Interviewer: What surface does this binder cover?

Designer: An arginine-rich patch of strands, loops and a little helix on a YlxR domain-containing protein from an unclassified Arthrobacter. The binder is a 65-residue minibinder with three helices. All structures and binding effects here are computed, and none has been tested experimentally.

Interviewer: The target sequence is: MAAQDSSAHAELTLPNPAVRTCIGCRKATARDQLIRLVRSTNGTGETVALVDVQARMPGRGAWLHPGLECWRLAIKRRAIGRALPGVTNVHAVELFAEEGLPTQA

The starting binder is: NLFKNMSKKEIIRILDELSDIAFSLGLGDEADAVFDAYEIDGEPSKEKMEISYELLMELIRRKLQ

Structure prediction before any mutation:
Amino acid sequence: MAAQDSSAHAELTLPNPAVRTCIGCRKATARDQLIRLVRSTNGTGETVALVDVQARMPGRGAWLHPGLECWRLAIKRRAIGRALPGVTNVHAVELFAEEGLPTQA
Amino acid sequence: NLFKNMSKKEIIRILDELSDIAFSLGLGDEADAVFDAYEIDGEPSKEKMEISYELLMELIRRKLQ
Repeated sequence: MAAQDSSAHAELTLPNPAVRTCIGCRKATARDQLIRLVRSTNGTGETVALVDVQARMPGRGAWLHPGLECWRLAIKRRAIGRALPGVTNVHAVELFAEEGLPTQA
Repeated sequence: NLFKNMSKKEIIRILDELSDIAFSLGLGDEADAVFDAYEIDGEPSKEKMEISYELLMELIRRKLQ
């Protein structure tokens, strides 16, 4: 009878923690199929986006499919700054897109 | 609205602090899902920010009980 006893408690409707929206193509996708970006502050106080390959860094995240098309869309449309407020420097993300993404072959 | 007299910049700072707390408690996946649902498009309304706040606070409260 726990649900009846807890009727005074606020009921949370949490989003599905196993699903994320790719900020490039905007499609809902299983979390483990996406690469996480995270906001950080560098030593000069600049807010930067970093690539969190292991998805273990603390802080607010944004997510992208591991393909160049989604990364280029996100950069071109400035989706990283919308998803991670305050980010003004995406150099690490651009570099990862050039060197770190798996080949599409 | 809880945040009626606060700037969005101040509200974002509060949500970021709650996110850090949630991550330190092992609730990172749940916190990220809240931001994915309500904050991902940028420029969320203060109403959406209030929902994010309430969900993050409830996650933390339940963990600390």

What happens with A33I, I40V and E58L in the binder?

Designer: Predicted binding is far weaker. Originally, Ala33 in the binder's second helix rests against target Pro15 and Pro17, loop residue Ile40 meets target Thr21 and Ile23, and Glu58 has no lasting partner. The variant cannot be placed reliably, so crowding at the prolines is only a guess.

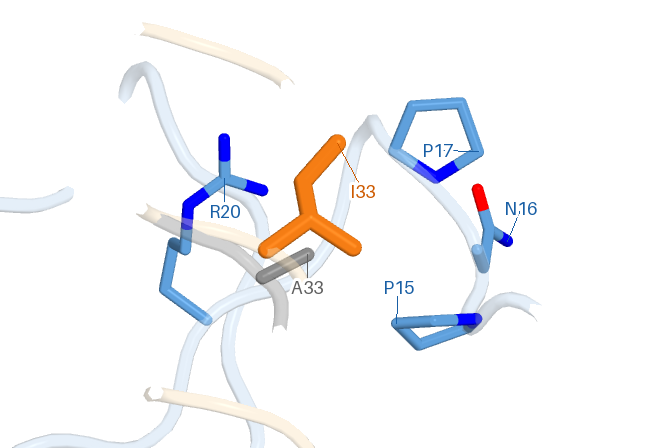
A33I beside target Pro15 and Pro17, with the old side chain gray, the new one orange and target residues blue. Each close-up shows one of several predicted models, with close polar atoms joined by dashes; the discussion ignores those that don't recur across predictions.

Interviewer: And D32K with L59E?

Designer: These are predicted to destabilize the complex greatly. Binder Asp32 normally forms a salt bridge with target Arg36 and a hydrogen bond to the target's Gly61 backbone, while binder Leu59 touches target Leu14. No dependable arrangement emerges, but charge repulsion and lost hydrophobic contact are both plausible.

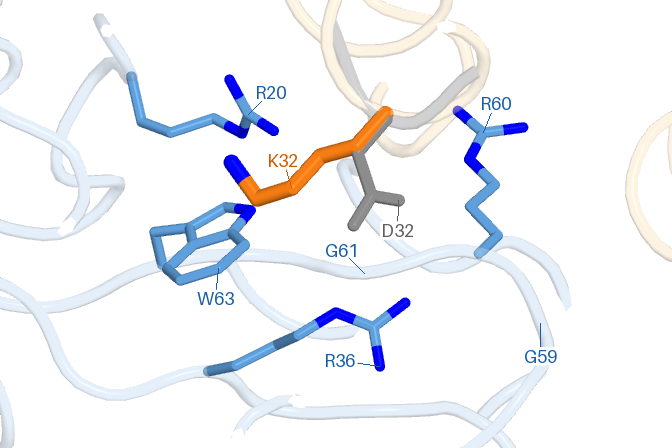
D32K near target Arg36 and Gly61, with the variant laid onto the earlier pose.

Interviewer: What about F35E and D36H?

Designer: They are predicted to impair binding severely. In the starting second helix, Phe35 lies against target Arg60, and Asp36 contacts target Arg20 while hydrogen-bonding to target Thr21 at both backbone and side chain. The variant's placement is too uncertain to show what survives.

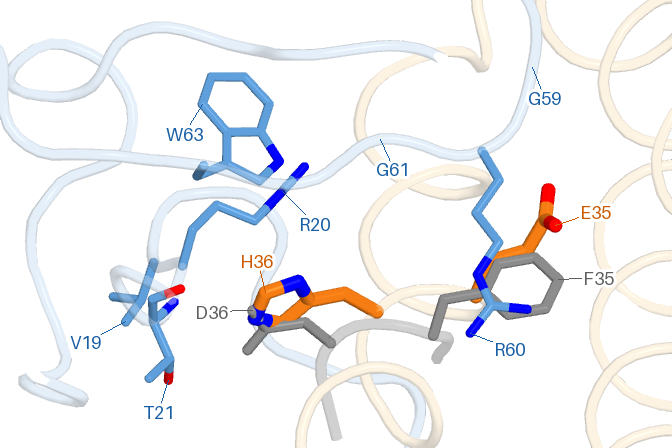
D36H and F35E near target Arg20, Thr21 and Arg60.

Interviewer: How does D36Y with E39A fare?

Designer: Predicted binding is much weaker, again without a reliable arrangement. Binder loop residue Glu39 only grazes target Arg60 and Arg82, so the likelier cost is putting a bulky ring where the short Asp36 bonds to target Thr21.

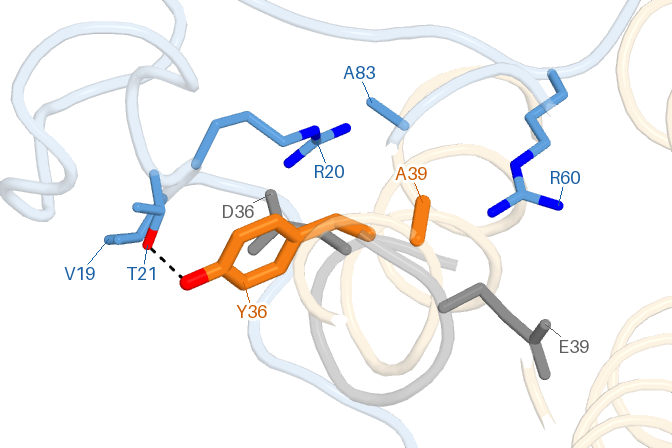
D36Y and E39A near target Thr21 and Arg60.

Interviewer: What do F23W and L55Q do?

Designer: They are predicted to strengthen binding, and this variant becomes the current lead. In the first helix, Phe23 touches target Arg36, Pro58 and Gly59; the broader Trp23 covers target Arg36, Arg56, Met57 and Pro58. In the third helix, Gln55 keeps leucine's contacts with target Leu12 and Leu14 and adds a hydrogen bond to the target's Thr13 backbone. Either change could be responsible.

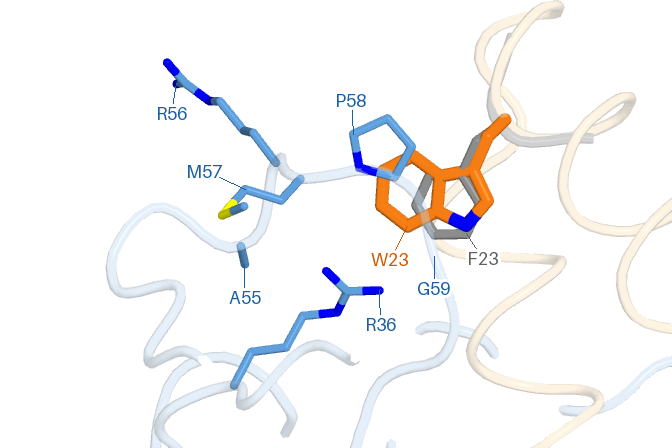
F23W among target Arg36, Arg56, Met57 and Pro58.

Interviewer: And D20L with I40M on that lead?

Designer: The pair is predicted to stabilize the complex, and both are carried forward. In the first helix, Asp20 has no steady partner, whereas Leu20 offers a nonpolar surface to target Pro58. The flexible Met40 retains isoleucine's contacts with target Arg26 and also reaches target Thr21 and Ile23. Binder Trp23 gains a hydrogen bond to the target's Gly59 backbone.

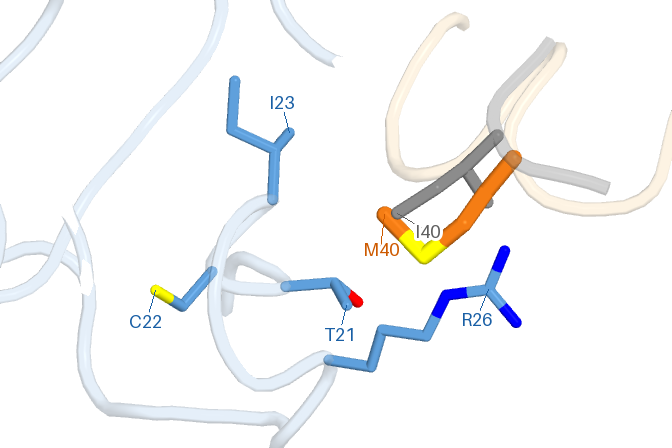
I40M beside target Thr21, Ile23 and Arg26.

Interviewer: What about A33V and D36Y?

Designer: Predicted binding is far weaker than the current lead's. Binder Val33 extends alanine's contact with target Pro15 to Pro17 and Arg20, but Tyr36 loses the hydrogen bonds to target Thr21 and merely brushes target Arg60. The extra contact apparently cannot compensate.

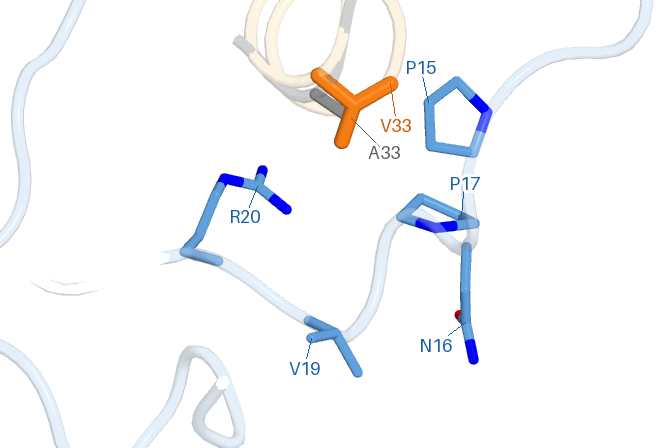
A33V near target Pro15, Pro17 and Arg20.

Interviewer: And A33E, D36N and A37N together?

Designer: They are predicted to weaken binding sharply. Binder Asn36 keeps the hydrogen bonds to target Thr21, and Asn37 adds its own. However, binder Glu33 and Val34 lose target Pro15, and Asp32 loses its bond to target Gly61. I suspect a charged side chain suits the proline surface poorly.

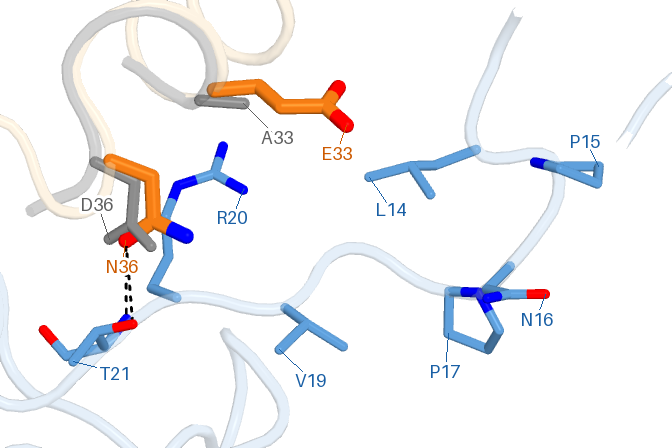
D36N and A33E near target Pro15, Arg20 and Thr21.

Interviewer: What follows from L20D, W23H and Q55L?

Designer: The complex is predicted to be greatly destabilized. Binder Asp20 trades contact with target Pro58 for a hydrogen bond to the Gly59 backbone. The smaller His23 bonds to target Arg36 but loses Arg56 and Met57, and Leu55 cannot bond to target Thr13. The new polar contacts seem a poor exchange for broad coverage of the loop.

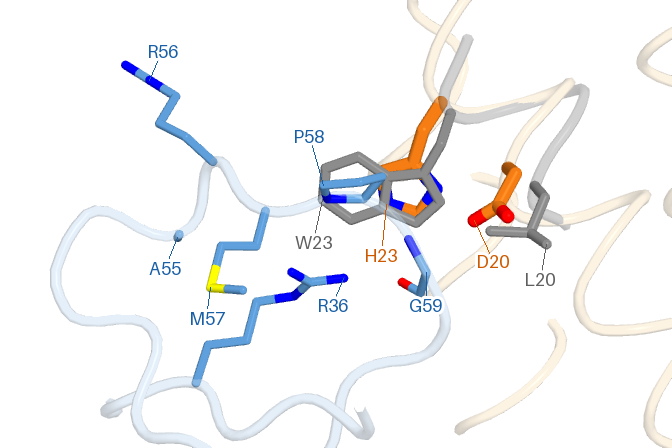
W23H and L20D near target Arg36, Pro58 and Gly59.

Interviewer: How about F35H with E39K?

Designer: Predicted binding is much weaker. Binder His35 still meets target Arg60, and Lys39 reaches target Ile23, Ala83 and the Gly61 backbone. Meanwhile, binder Met40 loses target Ile23 and its backbone bond to Arg26. Lysine may displace its neighbor, and it brings positive charge to an already positive surface.

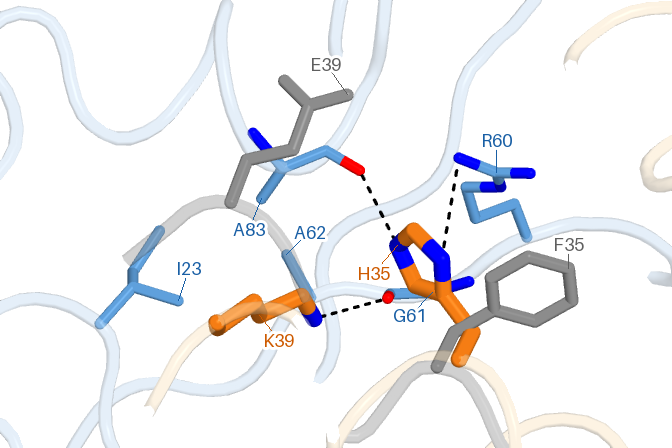
E39K and F35H near target Ile23, Arg60 and Ala83, with the old binder laid onto the new pose.

Interviewer: And D36L with Q55L?

Designer: These are predicted to impair binding greatly. Binder Leu36 touches target Arg20, Thr21 and Trp63, and Leu55 touches target Leu14, but the hydrogen bonds to target Thr21 and Thr13 disappear. Nonpolar contact apparently does not replace them.

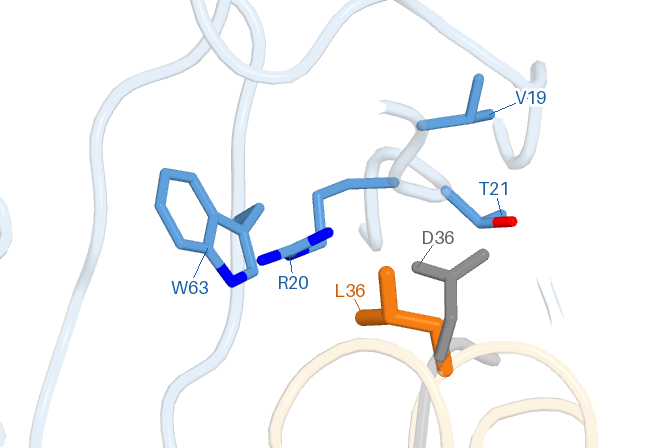
D36L beside target Arg20, Thr21 and Trp63.

Interviewer: What about D29N and D36E?

Designer: Predicted binding is far weaker. In the second helix, Asn29 still touches target Arg31 but lacks aspartate's salt bridge to it and the backbone bond to target Arg20. The longer Glu36 bonds to the side chain of target Thr21 but misses its backbone. Charge and reach may both matter.

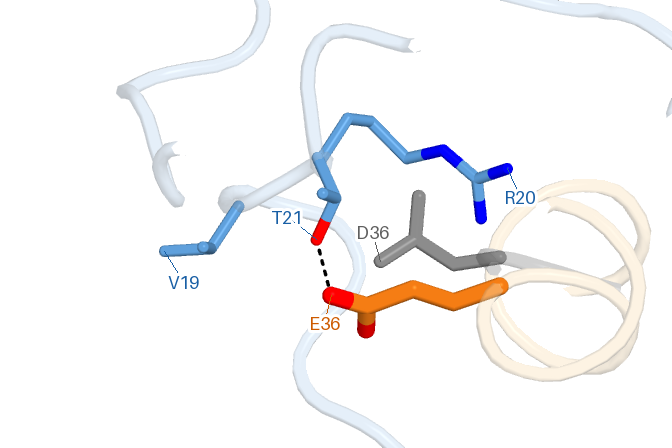
D36E beside target Arg20 and Thr21.

Interviewer: And D36E paired with F35L?

Designer: This is predicted to weaken binding, though less severely. Binder Leu35 keeps the contact with target Arg60, while Glu36 again misses the target's Thr21 backbone. That shared loss suggests glutamate is too long, although neither variant isolates it.

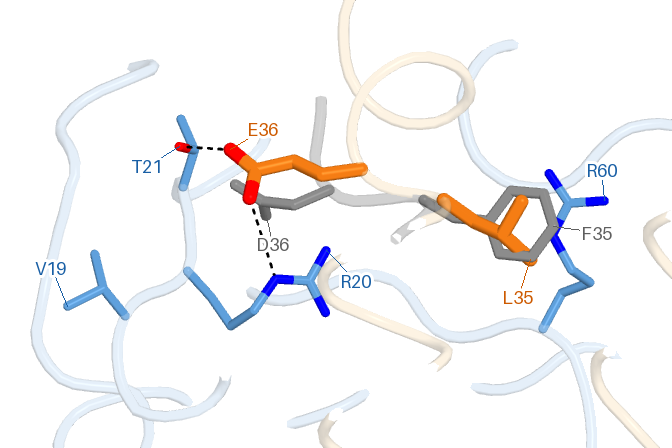
D36E and F35L near target Thr21 and Arg60.

Interviewer: What do L20I and M40R do?

Designer: They are predicted to destabilize the complex. Binder Ile20 loses target Pro58 and only skims Gly59, perhaps because it branches closer to the backbone. Binder Arg40 keeps target Thr21 but loses Ile23 and Arg26, which may repel it.

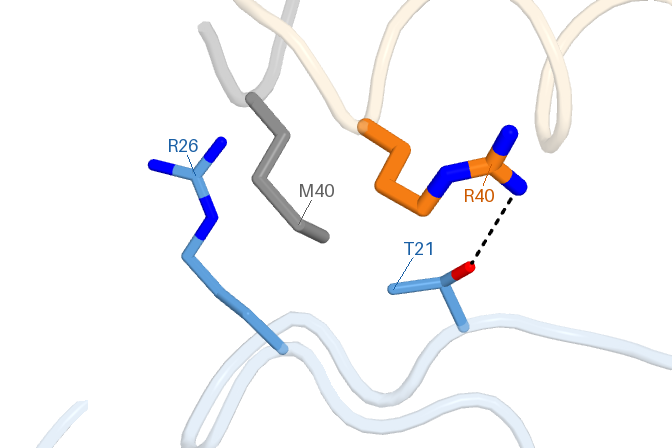
M40R near target Thr21 and Arg26, with the old binder laid onto the new pose.

Interviewer: How about A37W and D41Y?

Designer: Predicted binding is weaker. Binder Ala37 hardly reaches target Thr21, and tryptophan finds no lasting partner despite its size. Nor does Tyr41, which gives up aspartate's salt bridge to target Arg26. Neighboring Met40 also loses target Ile23 and Arg26, suggesting the binder loop shifts.

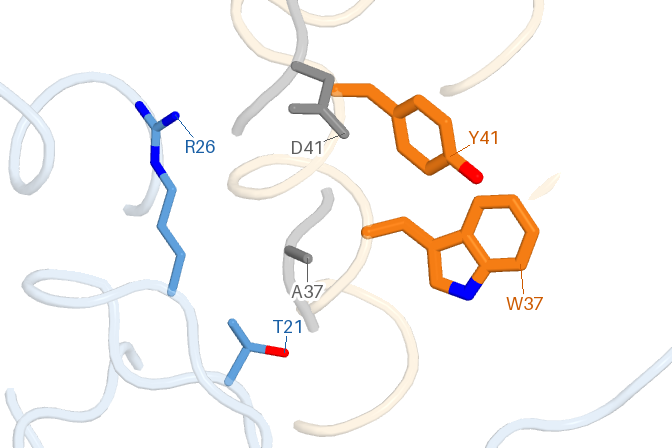
D41Y and A37W near target Thr21 and Arg26.

Interviewer: And I12E with D16Q?

Designer: Together they are predicted to impair binding. In the first helix, Glu12 gains salt bridges to target Arg39 and Arg60, while Gln16 gives up those same bridges for a hydrogen bond to Arg39. The contacts do not clearly explain the result.

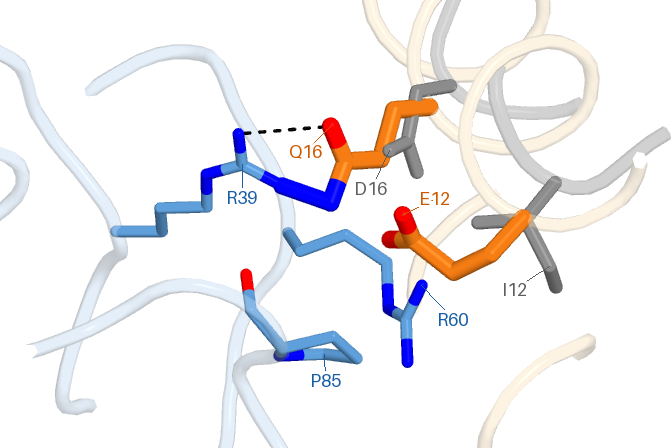
D16Q and I12E near target Arg39, Arg60 and Pro85.

Interviewer: What about D36N, E39M and E43I?

Designer: They are predicted to improve binding, making this the current lead. Binder Asn36 keeps the bond to the target's Thr21 backbone but loses the one to its side chain. Met39 lies against target Arg60, which glutamate only grazed, and bonds to it through its own backbone. Binder position 43 has no steady contact either way.

The binder loop also changes partners: Met40 leaves target Thr21 and Ile23 for Ala62 and Ala83, and Asp41 gains a salt bridge to target Arg82. This rearrangement may explain the gain, but no single change can take the credit.

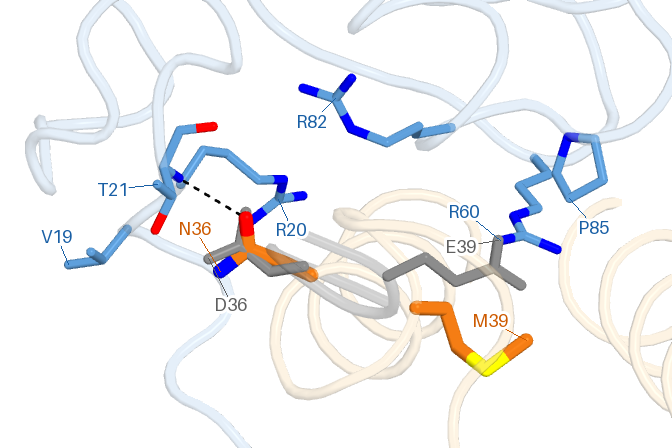
D36N and E39M near target Thr21, Arg60 and Arg82.

Interviewer: And L2I, S7T and S52V?

Designer: Predicted binding is essentially unchanged, so the current lead stays. These binder positions, in the opening loop and third helix, make no steady target contact before or after, although a few contacts shift elsewhere.

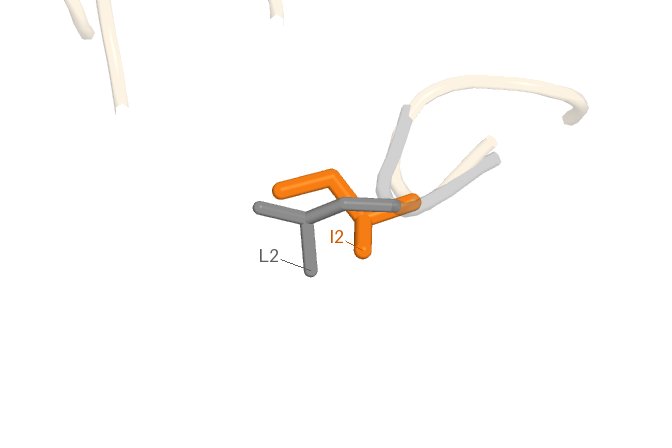
L2I, with no target residue close enough to be drawn.

Interviewer: Which design comes out best overall?

Designer: The one carrying D20L, F23W, D36N, E39M, I40M, E43I and L55Q. Its predicted binding is far stronger than the starting design's, and its interface is modeled with confidence. Its sequence is: NLFKNMSKKEIIRILDELSLIAWSLGLGDEADAVFNAYMMDGIPSKEKMEISYEQLMELIRRKLQ

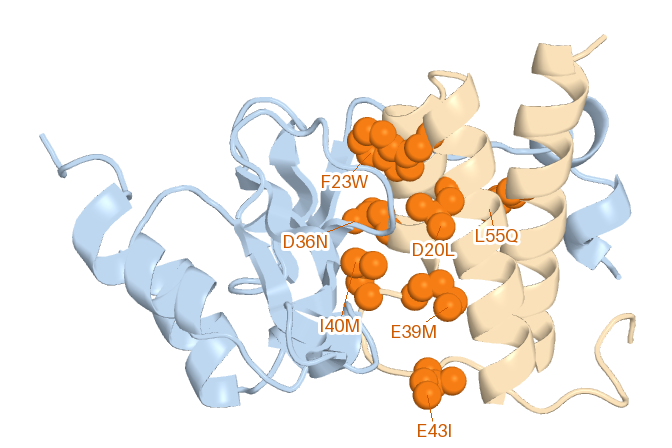
The whole final complex, with the target pale blue, the binder pale orange and side chains that differ from the start as orange spheres.

Interviewer: What does this target want from a binder?

Designer: The predictions favor acidic side chains facing its arginines: binder Asp16 with target Arg39 and Arg60, Asp29 with target Arg31, Asp32 with target Arg36, and Asp41 with target Arg82. They also favor a broad aromatic at binder position 23 and leucine at 20, together covering the target loop around Pro58.

Binder position 36 appears to need a short polar side chain, aspartate or asparagine, that reaches the target's Thr21 backbone, much as Gln55 reaches that of target Thr13. The best model also keeps a small Ala33 against the target's prolines, Phe35 and Met39 along target Arg60, and a flexible Met40 by target Ala62 and Ala83.

The predictions disfavor positive charge at binder positions 32, 39 and 40, larger residues at 33, and rings, leucine or glutamate at 36. Because every variant combines changes, each of these preferences remains an inference.